Mutational analysis of a minibinder against an Archangiaceae STAS/SEC14 domain-containing protein

The site on this STAS/SEC14 domain-containing protein from Archangiaceae posed a problem of mixed chemistry: a binder had to cover a largely helical surface where aliphatic and aromatic side chains lay alongside arginines and other polar groups. All structures and changes in binding described here were computed, not measured.

Target sequence: MAGADGPRWANTVTPARFLSIDDTFWPLLVIRMHGSPTDEQYQDYLDMMTRYLRRGEAYTSIIDMSQAGVSTPGQRQLLADWCRENDRLLRERLLGTSFIVTSALQRLLVNVVFYLKPPTQPHIVVARWEQALPWAADRLEAAGFARHAAQVRRHPALRSAASGG

Starting minibinder: EELLVAIDSDDEETPSYRLRLYEDGSLEIEVYEEFEDDEEAEEFVEVLKELIGLFLKDLGVPFNSESSGFYFENDDGYYYIADGLKRLL

This is the structural model for those sequences.
Amino acid sequence: MAGADGPRWANTVTPARFLSIDDTFWPLLVIRMHGSPTDEQYQDYLDMMTRYLRRGEAYTSIIDMSQAGVSTPGQRQLLADWCRENDRLLRERLLGTSFIVTSALQRLLVNVVFYLKPPTQPHIVVARWEQALPWAADRLEAAGFARHAAQVRRHPALRSAASGG
Amino acid sequence: EELLVAIDSDDEETPSYRLRLYEDGSLEIEVYEEFEDDEEAEEFVEVLKELIGLFLKDLGVPFNSESSGFYFENDDGYYYIADGLKRLL
Repeated sequence: MAGADGPRWANTVTPARFLSIDDTFWPLLVIRMHGSPTDEQYQDYLDMMTRYLRRGEAYTSIIDMSQAGVSTPGQRQLLADWCRENDRLLRERLLGTSFIVTSALQRLLVNVVFYLKPPTQPHIVVARWEQALPWAADRLEAAGFARHAAQVRRHPALRSAASGG
Repeated sequence: EELLVAIDSDDEETPSYRLRLYEDGSLEIEVYEEFEDDEEAEEFVEVLKELIGLFLKDLGVPFNSESSGFYFENDDGYYYIADGLKRLL
């Protein structure tokens, strides 16, 4: 029987978390980045992406970089290498990626990765969820996922929940 | 000094930066972004140097980041980052 409660004080500490992944609206995969990752955290991220990619289903991604810090040159190269190694599956399964980017630095980081490995799937770089979600829904609809596209168009993030700022 | 390479960033109407490489090996980089603080600006420049190094390496053009200048746009226009700059002075 697992320890159901865990230490209470651990729940009141603001843990440093690089990544959150939300597949509640699968085949929409939402990735949110917070701060700058360690190399171990970055590899865990790529391992998670590999697991989703290997599910064998088509999907679309939103990558919210609005709270992301700076990755290292080695981490950017590692991502490019991962894309190259998985290029066949990405072409087969990834319908597109929406990047949410709110600073010139974040845009530049994306451009470095794109230079190292040019994207072979459709993508958009936008500043807001209100732009990313309809685009992702369009990818899903074009691929025959009309019910899921409708759910994505009703995504809670489109209600402008400002308190999360 | 003849222009060899000209690159604007991906925004055709309001580029974040422009890169100009000249025949004499000098490199001019103009940055049009305003930053919240110096730390962000420094991080931007370091990542930009990485990207430029990748471009020049693929082109087979010798590049020494310590001999190249970087410019930031600020409230009064551009200012000059002399760190590593030799040929513009």

Initially, the binder's first helix lay against target Leu105, Leu108, Leu109, Val112 and Tyr115. Each mutant was made from, and compared with, the best design so far.

(1) Mutant L51E/F55L was flagged as sharply down in predicted affinity. In the binder's first helix, Leu51 had contacted target Val112 and Tyr115, and Phe55 had also met Tyr115. No reliable binding mode remained, plausibly because a carboxylate suited this nonpolar patch poorly, although the mutations were not separated.

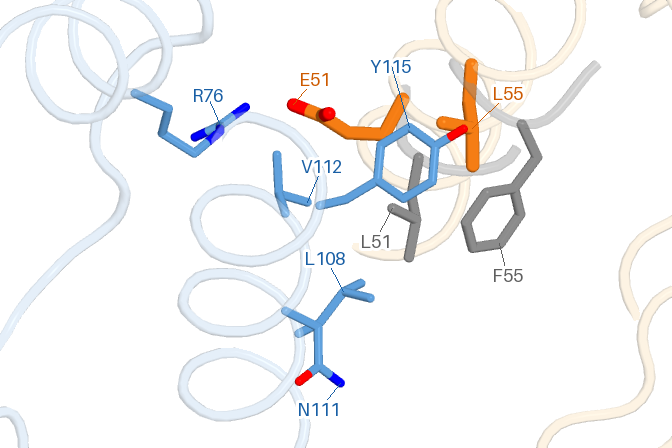
L51E/F55L on the earlier pose, with old side chains gray, new ones orange and target residues, including Val112 and Tyr115, blue. Here and below, any dashes link polar atoms that lie close in one sampled model; the discussion ignores those that don't recur across predictions.

(2) The D10F/F55I mutant was predicted to bind more tightly than the starting design. Binder loop residue Asp10 had made no persistent contact, whereas Phe10 reached target Asn111 and Phe114, perhaps burying more surface. Ile55 still met target Tyr115. Binder Tyr17 gained contact with target Arg107, and binder Glu33 with target Ser103 and, by a hydrogen bond, the Ala104 backbone. Neither mutation could be credited alone; both were carried forward.

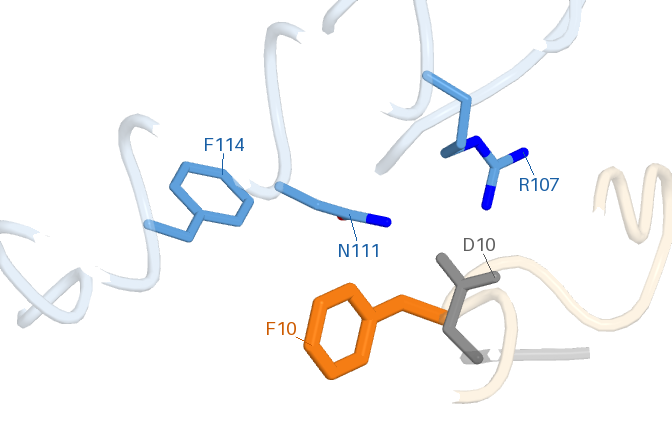
D10F beside target Arg107, Asn111 and Phe114.

(3) E33T/F44Y was expected to weaken the complex greatly. Binder loop residue Glu33 had hydrogen-bonded to target Ala104, and helical Phe44 had covered target Ala104, Leu105 and Leu108. The mutant could not be placed confidently; threonine may have lacked reach, or the tyrosine hydroxyl may have resisted burial.

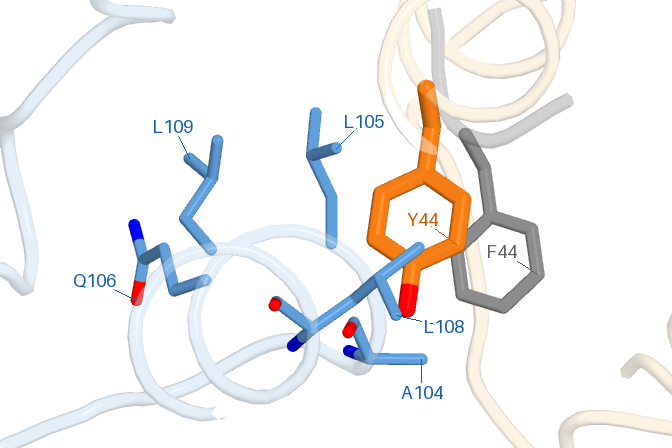
F44Y on the earlier pose, near target Ala104, Leu105 and Leu108.

(4) For predicted binding, E50R was strongly detrimental. Glu50, in the binder's first helix, had rested against target Pro73 and formed a salt bridge with Arg76. Reversing the charge probably turned attraction into repulsion, and no dependable pose emerged.

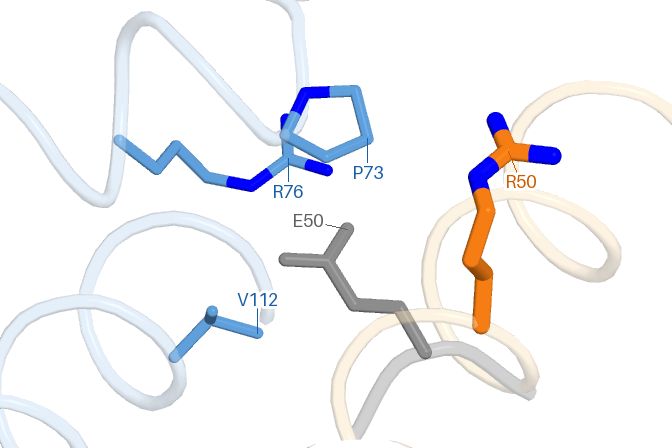
E50R on the earlier pose, near target Pro73 and Arg76.

(5) Mutant I55V showed a large loss in computed affinity. Binder Ile55 had touched target Tyr115, and with valine the binding mode became uncertain. Removing one carbon may have loosened the packing, but the contacts did not explain so large an effect.

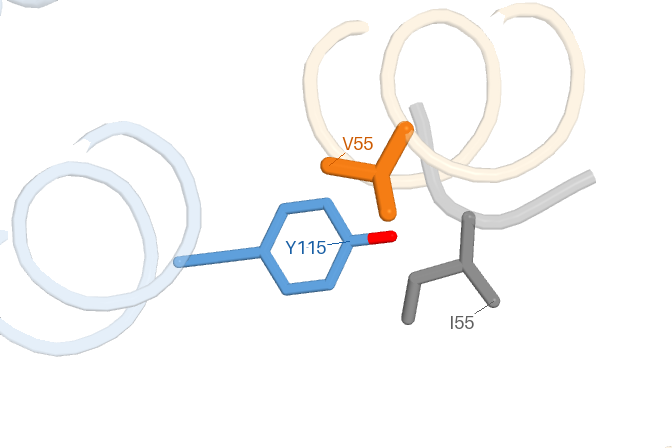
I55V on the earlier pose, beside target Tyr115.

(6) For D11N/E33D, predicted affinity was steeply down. Binder loop residue Asp11 had formed a salt bridge with target Arg107; neutral Asn11 made no lasting contact. The shorter Asp33 still touched target Ala104 but lost the hydrogen bond and the Ser103 contact, while binder Tyr17 left Arg107. Either mutation could have been responsible.

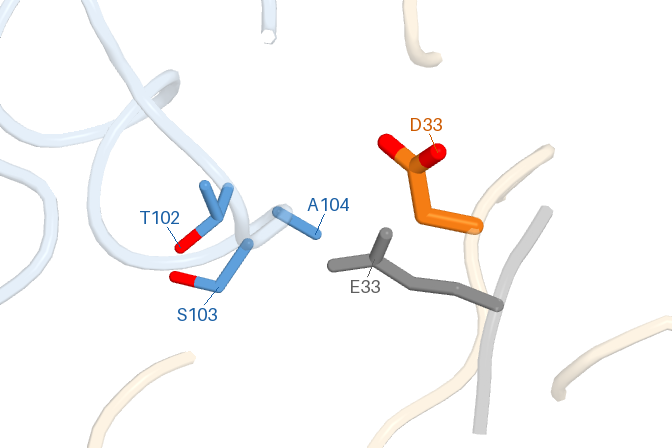
E33D beside target Thr102, Ser103 and Ala104.

(7) The D11Y/L48W mutant was predicted to bind far less tightly than the best design so far. Binder Tyr11 gave up the salt bridge to target Arg107 without finding another partner, while helical Trp48 met target Leu108 as leucine had. Binder Glu33 lost its hydrogen bond and binder Asp58 its packing against target Tyr115, suggesting a wider disturbance.

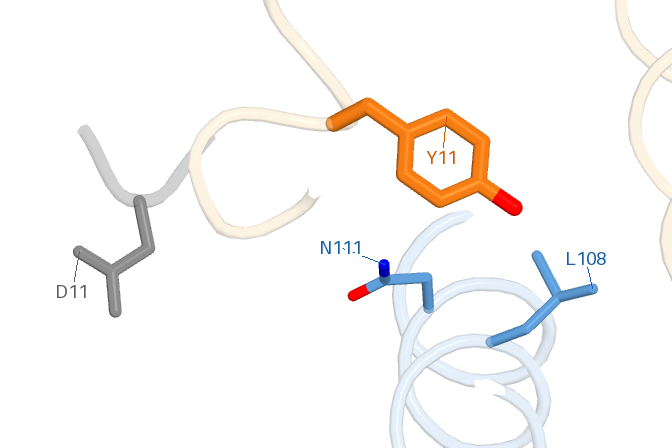
D11Y near target Leu108 and Asn111, with the old binder laid onto the new pose.

(8) Y17E/E50L was expected to destabilize the complex severely. Tyr17, in the binder's second strand, had lain against target Arg107 and Leu108 and hydrogen-bonded to Asn111; binder Glu50 had paired with target Arg76. Loss of the ring, the salt bridge or both probably explained why no reliable pose was found.

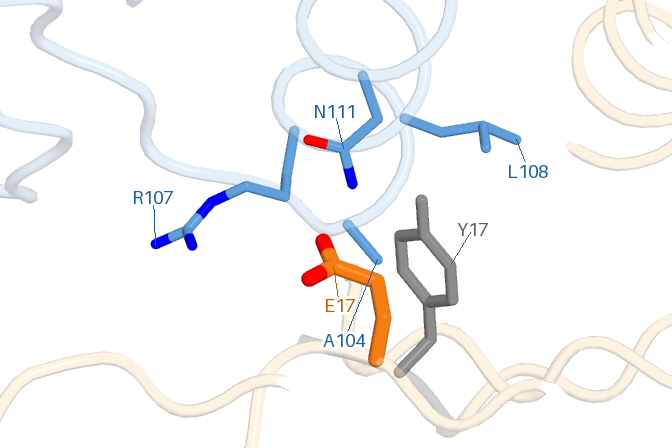
Y17E on the earlier pose, near target Arg107, Leu108 and Asn111.

(9) In terms of modelled binding, Y17V/I55Y was highly detrimental, leaving the binder's placement unresolved. Valine presumably could not reproduce the packing of binder Tyr17 or its hydrogen bond to target Asn111, while tyrosine may have crowded target Tyr115 where isoleucine had fitted.

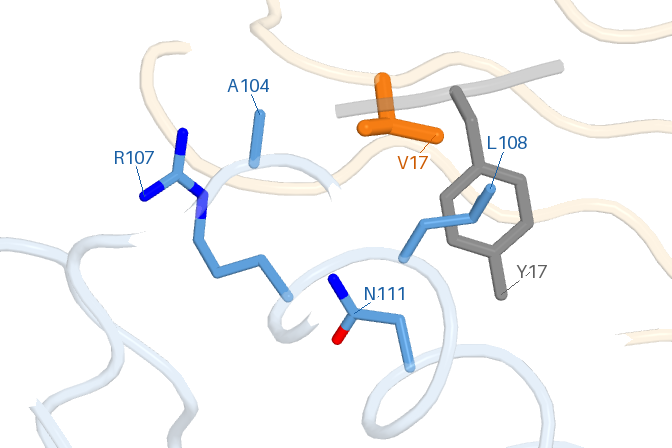
Y17V beside target Arg107, Leu108 and Asn111.

(10) Mutant E33R gave a large loss in predicted affinity. Binder Glu33 had engaged target Ser103 and the Ala104 backbone, and arginine yielded no trustworthy pose. This single mutation suggested that a long, cationic hydrogen-bond donor could not replace the carboxylate acceptor.

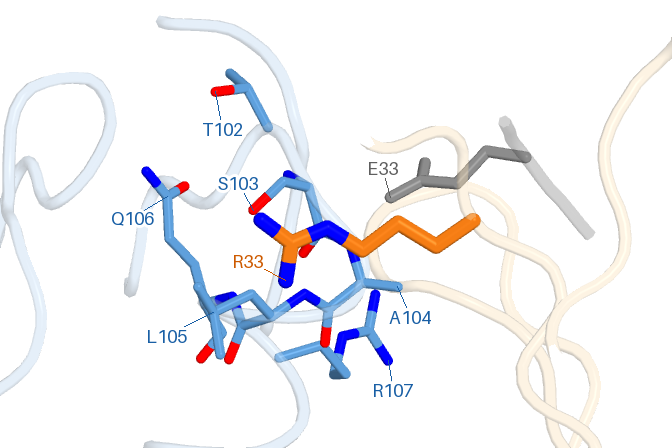
E33R on the earlier pose, near target Ser103, Ala104 and Arg107.

(11) E33A/F44M was flagged as far lower in computed affinity. Alanine removed the binder carboxylate beside target Ala104, and methionine replaced the rigid ring against target Leu105 and Leu108 with a flexible chain. Either change might have accounted for the lack of a well-defined complex.

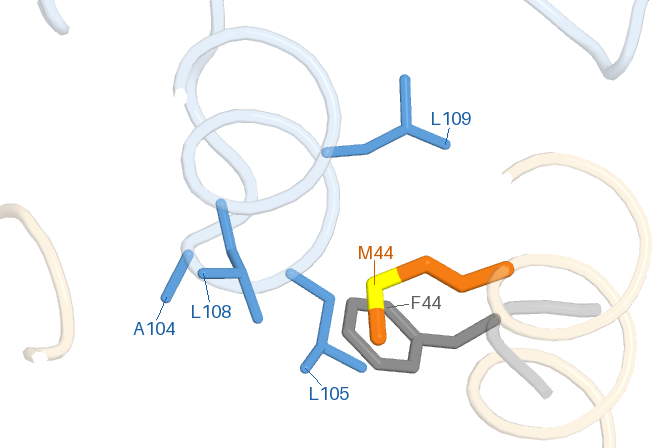
F44M beside target Ala104, Leu105, Leu108 and Leu109.

(12) The L48K mutant was expected to bind much more weakly than the best design so far. Binder Leu48 had sat against target Leu108, and the lysine mutant could not be positioned reliably. The likely cost was desolvating a charge against a hydrocarbon surface.

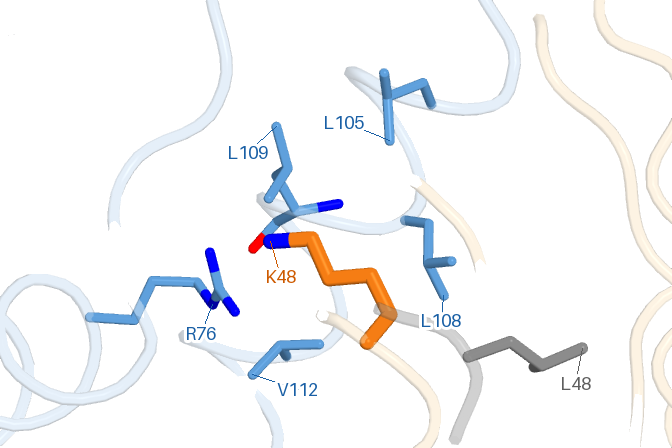
L48K on the earlier pose, near target Leu105, Leu108 and Val112.

(13) F10T/V47M was predicted to weaken the complex markedly. Binder Phe10 had covered target Asn111 and Phe114, and helical Val47 had nestled among target Leu105, Leu108 and Leu109. No convincing pose remained; threonine may have been too small, methionine too long, or both.

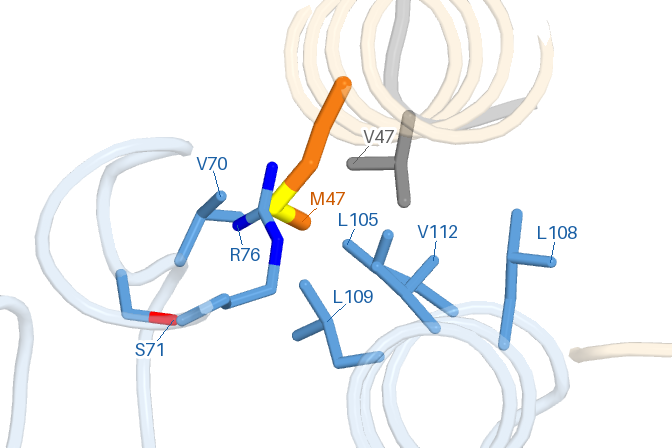
V47M on the earlier pose, near target Leu105, Leu108 and Leu109.

(14) For predicted binding, E40H/E50D was detrimental. In the binder's first helix, Glu40 had only grazed target Ser103 and Leu105, and His40 made no persistent contact. Asp50 kept the contact with target Pro73 and the salt bridge to Arg76, but the binder sat differently, possibly to accommodate the shorter side chain.

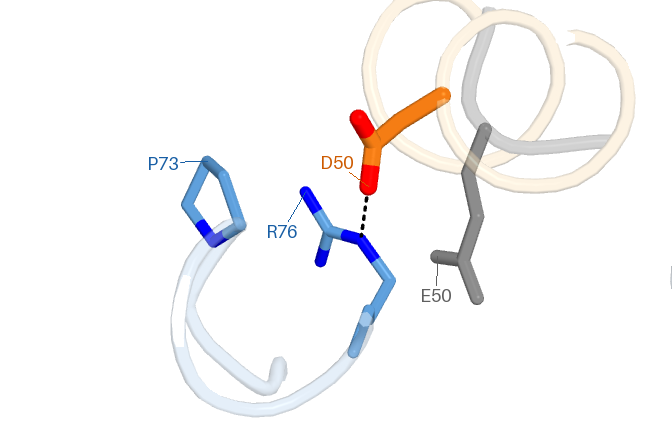
E50D near target Pro73 and Arg76, with the old binder laid onto the new pose.

(15) Mutant V61L showed a gain in computed affinity and was carried forward. Neither side chain at this binder loop position consistently touched the target. Elsewhere, binder Ile7 and the Asp8 backbone newly engaged target Asn111, and binder Phe10 reached target Val125. The effect appeared indirect, perhaps arising from altered packing within the binder.

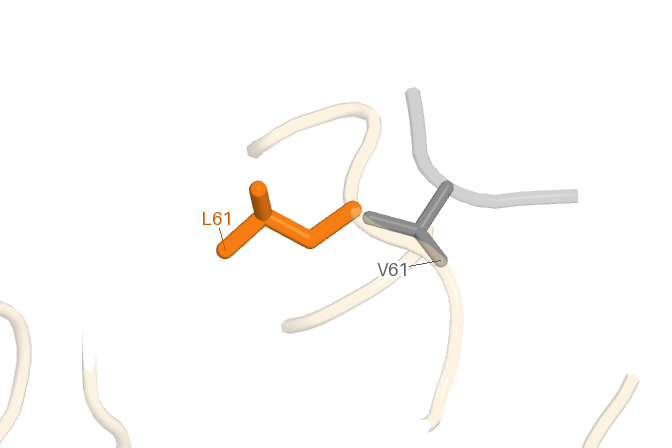
V61L, with no target residue close enough to be drawn.

(16) For D8E/L51E, predicted affinity was sharply down. Asp8, in the binder's first strand, had made a backbone hydrogen bond to target Asn111, which Glu8 lacked. Binder Glu51 exchanged leucine's contacts with target Val112 and Tyr115 for a salt bridge to Arg76 in an altered pose. The new ion pair apparently did not offset these losses.

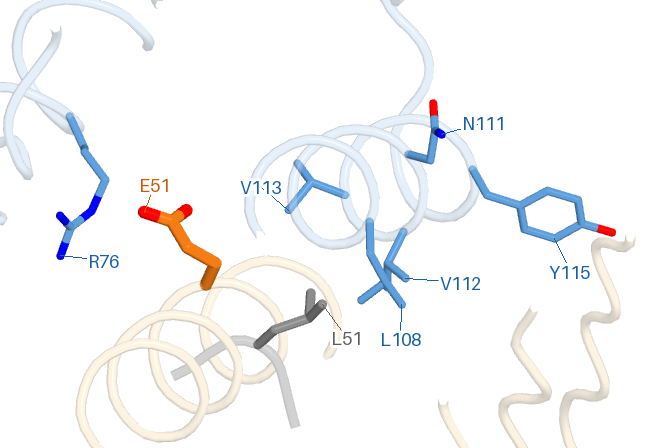
L51E beside target Arg76, Val112 and Tyr115.

The best design overall carried D10F, F55I and V61L. It had a confidently modelled interface and was predicted to bind far better than the starting design.

Final sequence: EELLVAIDSFDEETPSYRLRLYEDGSLEIEVYEEFEDDEEAEEFVEVLKELIGLILKDLGLPFNSESSGFYFENDDGYYYIADGLKRLL

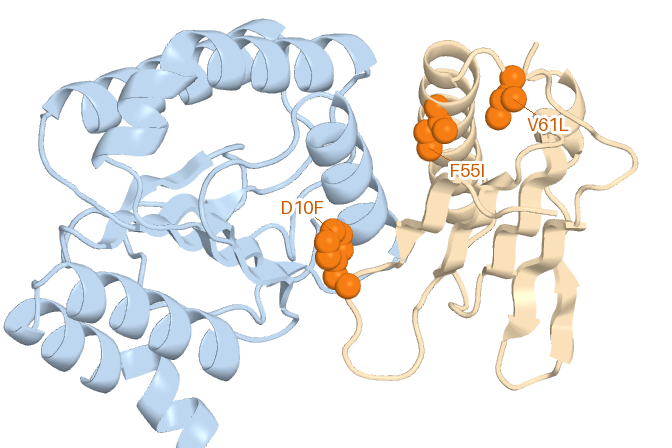
The final complex, with the target pale blue, the binder pale orange and the side chains changed by D10F, F55I and V61L as orange spheres.

Taken together, the predictions favored a nonpolar binder helix face, comprising Phe44, Val47, Leu48, Leu51, Leu54 and Ile55, over the target surface from Ala104 to Leu116. Around it they favored binder carboxylates: Glu50 at target Arg76, Asp11 at target Arg107 and Glu33 at the target Ala104 backbone. Aromatic binder residues Phe10 and Tyr17 extended the interface around target Asn111, and leucine was preferred to valine at binder position 61, outside the contact surface. Binder Leu54 and Asp58, the latter hydrogen-bonded to target Tyr115, were never varied.

Single mutations argued most directly against positive charge at binder positions 33, 48 and 50, and against shortening Ile55 to valine. With less certainty, because the mutations came in pairs, the predictions also disfavored a carboxylate at binder position 51, shortened or neutralized acids at the rim, and the replacements tried for Phe10, Tyr17 and Phe44.